The target is a STAS domain-containing protein from Nitrospirota. Its binding site spreads across several strands, the adjoining loops and nearby helical surface.

Target sequence: MLKITKLEETQSTVVLKLEGKVTDQWAALLEGECRAFLRHGKRLLLDCAAVSFLDARAVEVLRNLPLHEVTLIGAPDFVTELLQTGGRS

The starting binder is a 91-residue miniprotein: MSDEELDRIPFGSLSGRVVNFTLTLEIRLDIAAERLKKELRRRLGPEGARELVAEVDEFVARSIRELRRFRRRMLPRVARAERRARRRGLR

Modelled complex:
Amino acid sequence: MLKITKLEETQSTVVLKLEGKVTDQWAALLEGECRAFLRHGKRLLLDCAAVSFLDARAVEVLRNLPLHEVTLIGAPDFVTELLQTGGRS
Amino acid sequence: MSDEELDRIPFGSLSGRVVNFTLTLEIRLDIAAERLKKELRRRLGPEGARELVAEVDEFVARSIRELRRFRRRMLPRVARAERRARRRGLR
């Protein structure tokens, strides 16, 4: 189960805190939320400190977000490693 | 470097970490500046704060330009260093 909390929003930026497991329909929900903000011209900061699990779909969603508009903070080592390897080494 | 070129940088590469570093600072600066401007308006009124808010906006604009200049200078250097490390067998 994934919980997404909007911590901050300005005219040009959004900060989202992600908590729990990003799998299946939750990965799709995360992608939809991120893409919607990006379409409205926002840049995203995703706080991943409380993410406990990413499946292959979630890794693909995060890897395909535009690096010039989306940045991650607080990612645990397992998240960083999955994003580097694509989730399937 | 264009936005499309930035998007092709792998997330976990050293170049990707430089991009994340600068973007994180830009976003945090934008948020902090909005909070400061809101407080200035609250304490001084919109007219009393007008010039100070403009000063904050100018500072933010200069700072973002400097962050992007840093990114522009660093990306080719980091990419070269990473290539050299791979040729030496470093992981």

The binder's first helix and the following loop meet the target around Leu67 and His68, while its second helix runs across the target's strands from Thr71 toward Glu8. All structures and binding effects described here come from computation rather than experiment. Each variant makes replacements in the parent sequence, meaning the best binder so far, and is compared with it.

## Variant 1: positions 3 and 11

Changing aspartate 3 to glutamine and phenylalanine 11 to glutamate is predicted to weaken binding greatly. In the parent, Asp3 rests against target His68, and Phe11 reaches from the binder's loop to target Leu72 and Leu83. The variant cannot be placed reliably on the target. A carboxylate among those leucines is a plausible cause, but the two replacements are not separated.

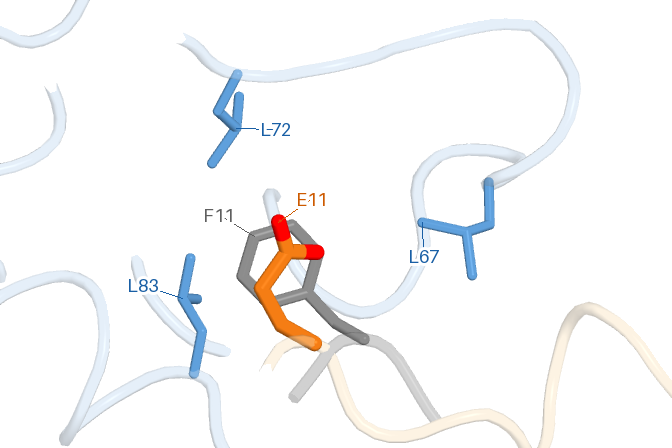
Phenylalanine 11 to glutamate, with the old side chain in gray, the new in orange, and target Leu67, Leu72 and Leu83 in blue. Dashes in these pictures mark polar contacts in a single prediction; some don't hold up in repeat predictions, and the text doesn't count them.

## Variant 2: position 23

Leucine 23 to tryptophan is predicted to be severely damaging. Leu23, on the second helix, sits centrally against target Arg43 and the stretch from His68 to Thr71. With tryptophan there is no convincing bound arrangement, which suggests that the indole does not fit this space.

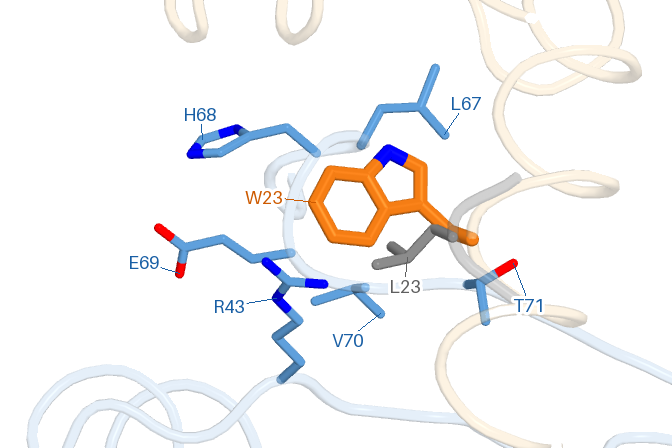
Leucine 23 to tryptophan, beside target Arg43 and Leu67 through Thr71.

## Variant 3: positions 6 and 23

With leucine 6 to isoleucine and leucine 23 to glutamate, predicted binding is sharply reduced. Leu6, on the first helix, normally touches target His68, but no dependable complex emerges to show the new contacts. I suspect the glutamate, which would put a charge in a packed position near target Glu69, although this pair alone cannot establish that.

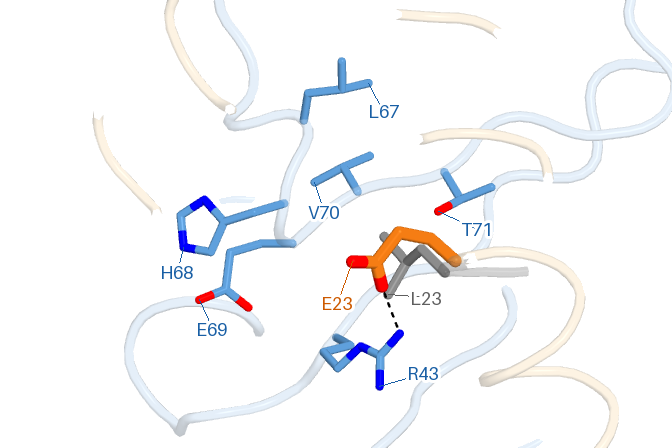
Leucine 23 to glutamate, with target Arg43 and Leu67 through Thr71.

## Variant 4: positions 15 and 28

Serine 15 to glycine with arginine 28 to leucine leaves predicted binding essentially unchanged. Both lie on the second helix, where position 15 makes no lasting target contact in either form. Arg28 only grazes target Leu45 and Ile73, whereas Leu28 settles against Leu45, and binder Ile31 gains contact with target Thr13. The added packing brings no evident net benefit, and neither replacement is kept.

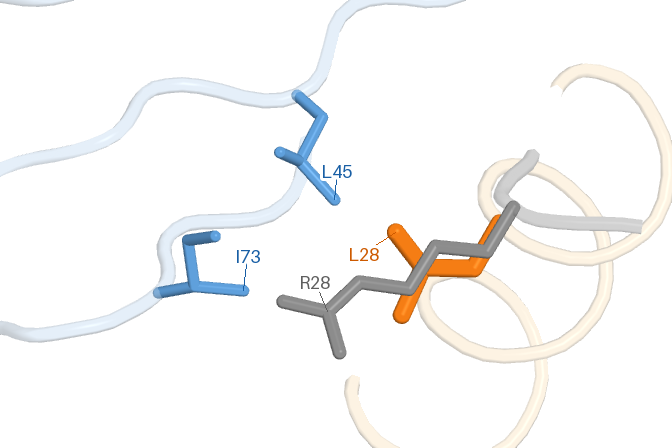
Arginine 28 to leucine, near target Leu45 and Ile73.

## Variant 5: position 6

On its own, leucine 6 to isoleucine is predicted to strengthen binding. The new side chain keeps the contact with target His68 and also reaches Leu67, so branching closer to the backbone seems to suit this target loop. Ile6 enters the parent sequence, and the result points to Glu23 as the likely problem in variant 3.

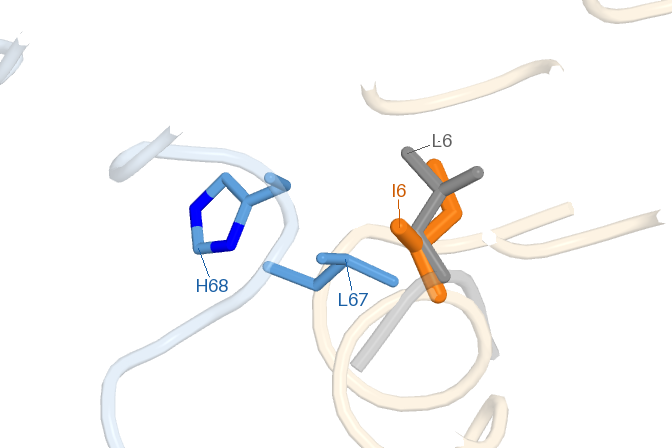
Leucine 6 to isoleucine, against target Leu67 and His68.

## Variant 6: positions 6 and 15

The variant combining isoleucine 6 to leucine and serine 15 to alanine is predicted to bind more weakly. Position 6 gives up target Leu67, and binder Asp30 loses a hydrogen bond to target Thr13. Ala15, like the serine, has no consistent partner on the target. The reversal at position 6 is the likelier cause, given variant 5, and Ile6 stays.

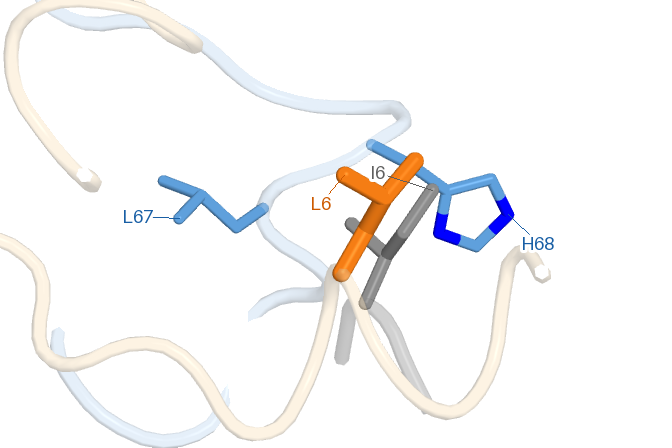
Isoleucine 6 to leucine, beside target Leu67 and His68.

## Variant 7: positions 12 and 31

Glycine 12 to glutamate together with isoleucine 31 to leucine is predicted to weaken binding. Gly12, in the loop, hardly reaches target Gln84, while Glu12 lies against it and forms a salt bridge with target Arg63. On the second helix, Leu31 keeps target Glu8 and adds Thr13 and Val15. These gains do not explain the outcome, and the pair is dropped.

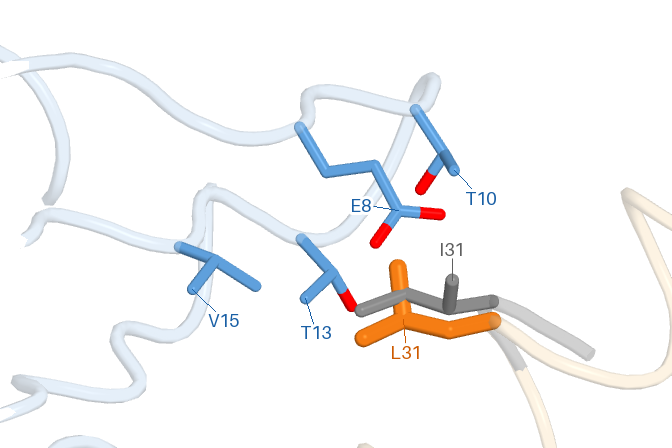
Isoleucine 31 to leucine, with target Glu8, Thr10, Thr13 and Val15.

## Variant 8: position 23

For leucine 23 to tyrosine, predicted binding is reduced. In the current parent, Leu23 contacts target Glu69, Val70 and Thr71, whereas the tyrosine meets His68 instead. Binder Asn20 gains contacts with target Thr71 and the Leu72 backbone, and binder Asp30 trades a hydrogen bond to target Thr10 for a salt bridge with Arg43. Binder Ile6 and Ile9 both lose target Leu67, as though the ring shifts the whole interface. Leu23 is retained.

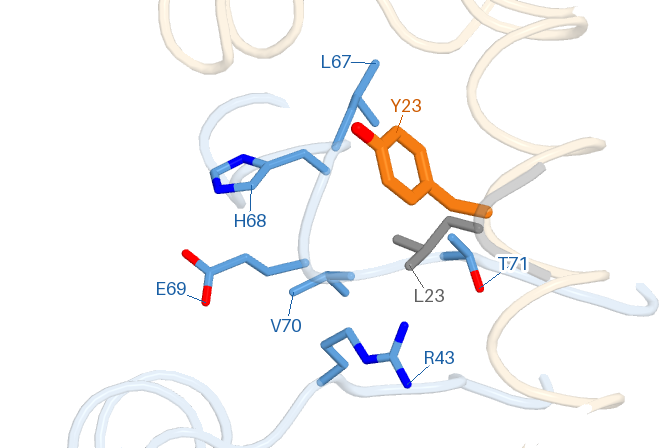
Leucine 23 to tyrosine, alongside target Arg43 and Leu67 through Thr71.

## Variant 9: positions 23 and 35

Leucine 23 to isoleucine plus arginine 35 to valine is predicted to be highly damaging. Ile23 also exchanges target Glu69, Val70 and Thr71 for His68, and Val35, farther along the second helix, loses the arginine's salt bridge to target Glu8. Binder Asn20 gains a hydrogen bond to target Thr71, but binder Ile9 leaves target Leu67 and binder Asp30 loses its bond to target Thr13. Altered shape and lost charge may both contribute, and the parent stands.

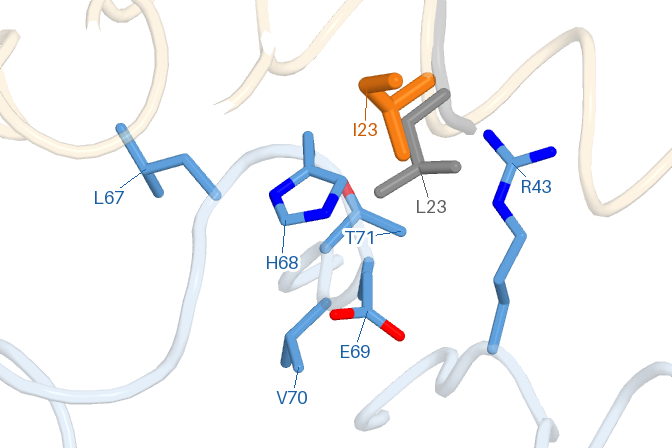
Leucine 23 to isoleucine, near target Arg43 and Leu67 through Thr71.

## Variant 10: positions 17 and 35

Changing arginine 17 to glutamate and arginine 35 to valine is predicted to weaken binding. Arg17, on the second helix, brushes target Thr80 and Gln84, while Glu17 has no stable contact, and the bridge to target Glu8 again disappears. Binder Phe11 swaps target Leu67 for Arg63, and binder Asp30 exchanges hydrogen bonds to target Thr10 and Thr13 for a bridge to Arg43. The pair is not kept. Both variants carrying Val35 suggest that Arg35 is useful, though neither isolates it.

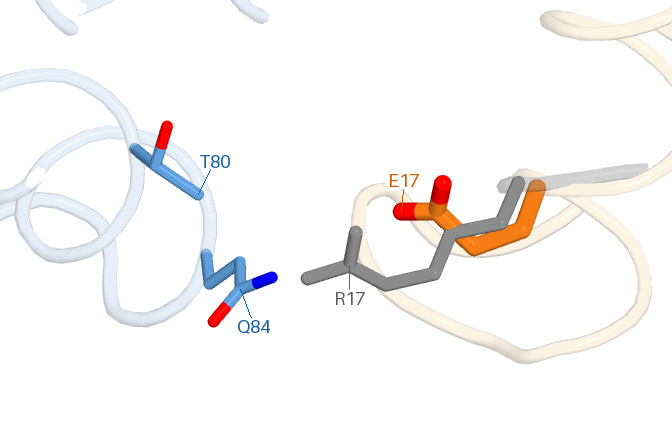
Arginine 17 to glutamate, with target Thr80 and Gln84.

## Variant 11: positions 7 and 23

With aspartate 7 to methionine and leucine 23 to glutamate, the design is predicted to bind far more weakly. Asp7, on the first helix, hydrogen bonds to target His68 and to the backbone of Leu67 and His68, which methionine is poorly equipped to do. Glu23 again puts charge where leucine meets target Glu69 through Thr71. No trustworthy complex is obtained, so these explanations are inferences, and both replacements are discarded.

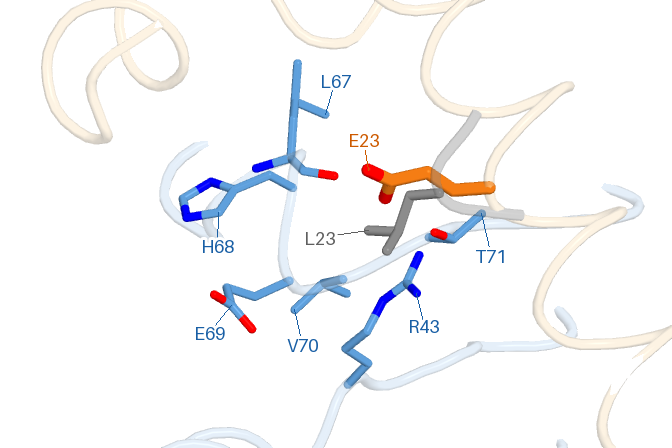
Leucine 23 to glutamate, beside target Arg43 and Leu67 through Thr71.

## Variant 12: positions 11 and 12

Phenylalanine 11 to arginine with glycine 12 to threonine is predicted to be advantageous. Phe11 lies among target Leu67, Leu72 and Leu83. Arg11 still touches Leu67 and Leu72, and adds hydrogen bonds to the target backbone at Leu62, Leu65 and Val70. Arginine plausibly suits this spot because its aliphatic stem can lie along leucines while its guanidinium donates to backbone carbonyls.

Thr12 covers target Leu83 and Gln84, where glycine offers very little, and binder Asn20 gains hydrogen bonds to target Thr71 and the Leu72 backbone. The credit belongs to the pair, and both join Ile6 in the parent sequence.

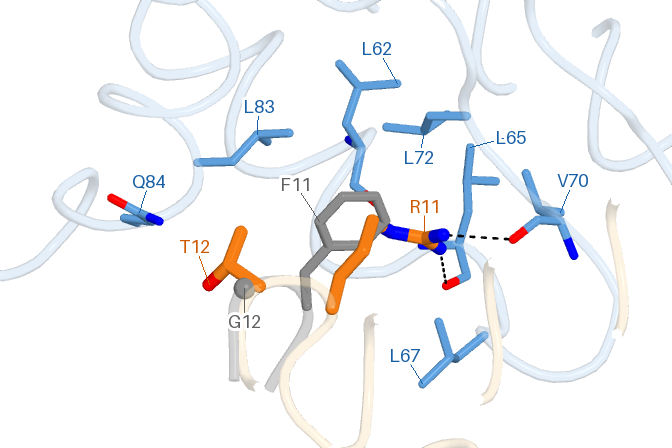
Phenylalanine 11 to arginine and glycine 12 to threonine, with target Leu62, Leu65, Leu67, Val70, Leu72, Leu83 and Gln84.

## Variant 13: positions 31 and 36

Isoleucine 31 to valine with leucine 36 to phenylalanine is predicted to be tolerated, with no clear change. The smaller Val31 still reaches target Glu8, and position 36, also on the second helix, has no persistent target contact before or after. With the interface much the same, neither replacement is carried forward.

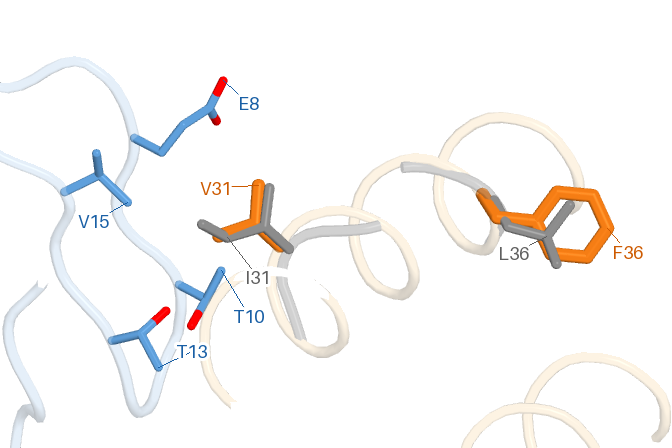
Isoleucine 31 to valine and leucine 36 to phenylalanine, with target Glu8, Thr10, Thr13 and Val15.

## Variant 14: position 9

After isoleucine 9 to threonine, predicted binding is reduced. This loop position touches target Leu67 in both forms, so the contacts alone do not account for the loss. The smaller, more polar threonine probably makes a poorer partner for leucine, and Ile9 remains.

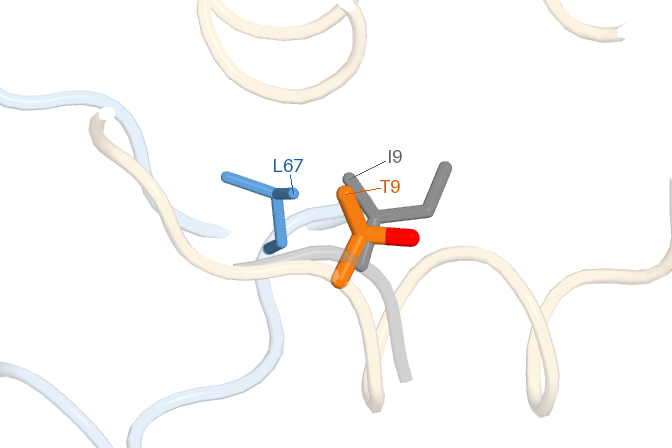
Isoleucine 9 to threonine, next to target Leu67.

## Variant 15: position 7

Aspartate 7 to alanine is predicted to weaken binding. Ala7 still touches target His68, but loses the contact with Pro66 and the hydrogen bonds to His68 and the loop backbone. This single replacement supports the idea that the carboxylate anchors the first helix to the target loop, and Asp7 is kept.

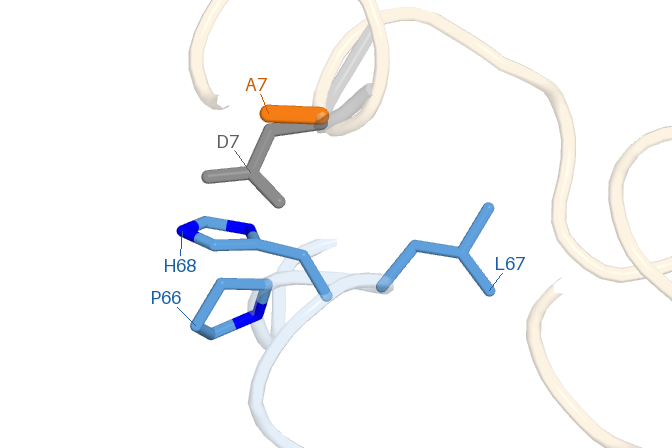
Aspartate 7 to alanine, beside target Pro66, Leu67 and His68.

## Variant 16: position 19

Valine 19 to leucine is predicted to be strongly damaging. Either side chain reaches from the second helix to target Leu67, and farther along, binder Asp30 loses its packing against target Thr10. That modest difference hardly explains so large an effect. The longer leucine may crowd Leu67 and displace the helix, and the parent keeps Val19.

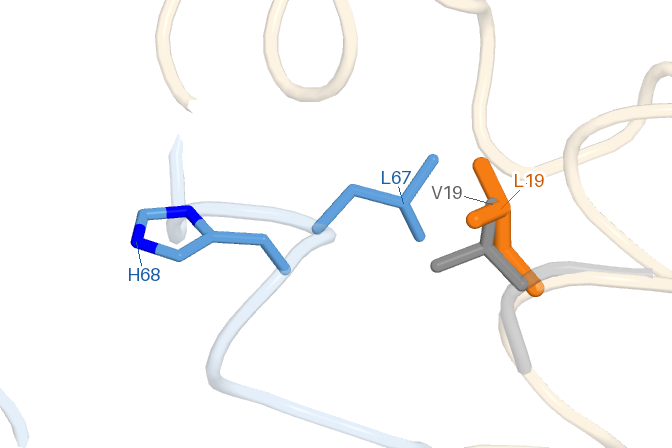
Valine 19 to leucine, near target Leu67 and His68.

## The resulting design

The best design overall is variant 12, which carries leucine 6 to isoleucine, phenylalanine 11 to arginine and glycine 12 to threonine. Its predicted binding is greatly improved over the start, and its interface is modelled with confidence.

Final sequence: MSDEEIDRIPRTSLSGRVVNFTLTLEIRLDIAAERLKKELRRRLGPEGARELVAEVDEFVARSIRELRRFRRRMLPRVARAERRARRRGLR

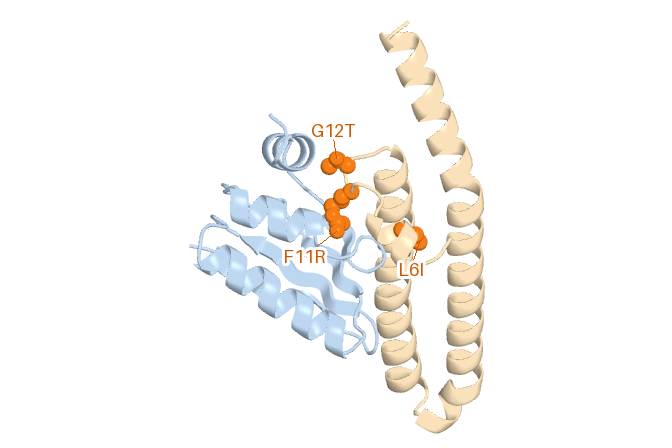
The whole final complex, with the target in pale blue, the binder in pale orange and the side chains that differ from the start as orange spheres.

## What this target wants from a binder

The predictions favor beta-branched hydrophobic side chains around target Leu67, supplied by binder Ile6, Ile9 and Val19. They also favor polar groups that engage the neighboring target backbone: aspartate at binder position 7, and arginine at 11 paired with threonine at 12, which covers target Leu83 and Gln84.

Along the second helix, leucine is the preferred residue among those tried at position 23. Around it, the modelled interface has binder Asn20 and Thr24 bonding to target Thr71, binder Ile27 against target Leu45, and binder Asp30 bonding to target Thr10, Ser12 and Thr13. Salt bridges join binder Glu26 to target Arg43 and binder Arg35 to target Glu8. None of these surrounding residues is tested alone.

The predictions argue against aromatic residues at binder position 23, leucine at 19, threonine at 9 and removal of the carboxylate at 7. Glutamate at 11 or 23, isoleucine at 23 and valine at 35 also look unfavorable, on the less direct evidence of paired replacements. Extra contacts around positions 28 and 31 bring no predicted gain in the combinations tried, so a close fit around target Leu67 and hydrogen bonds to the nearby backbone deserve priority.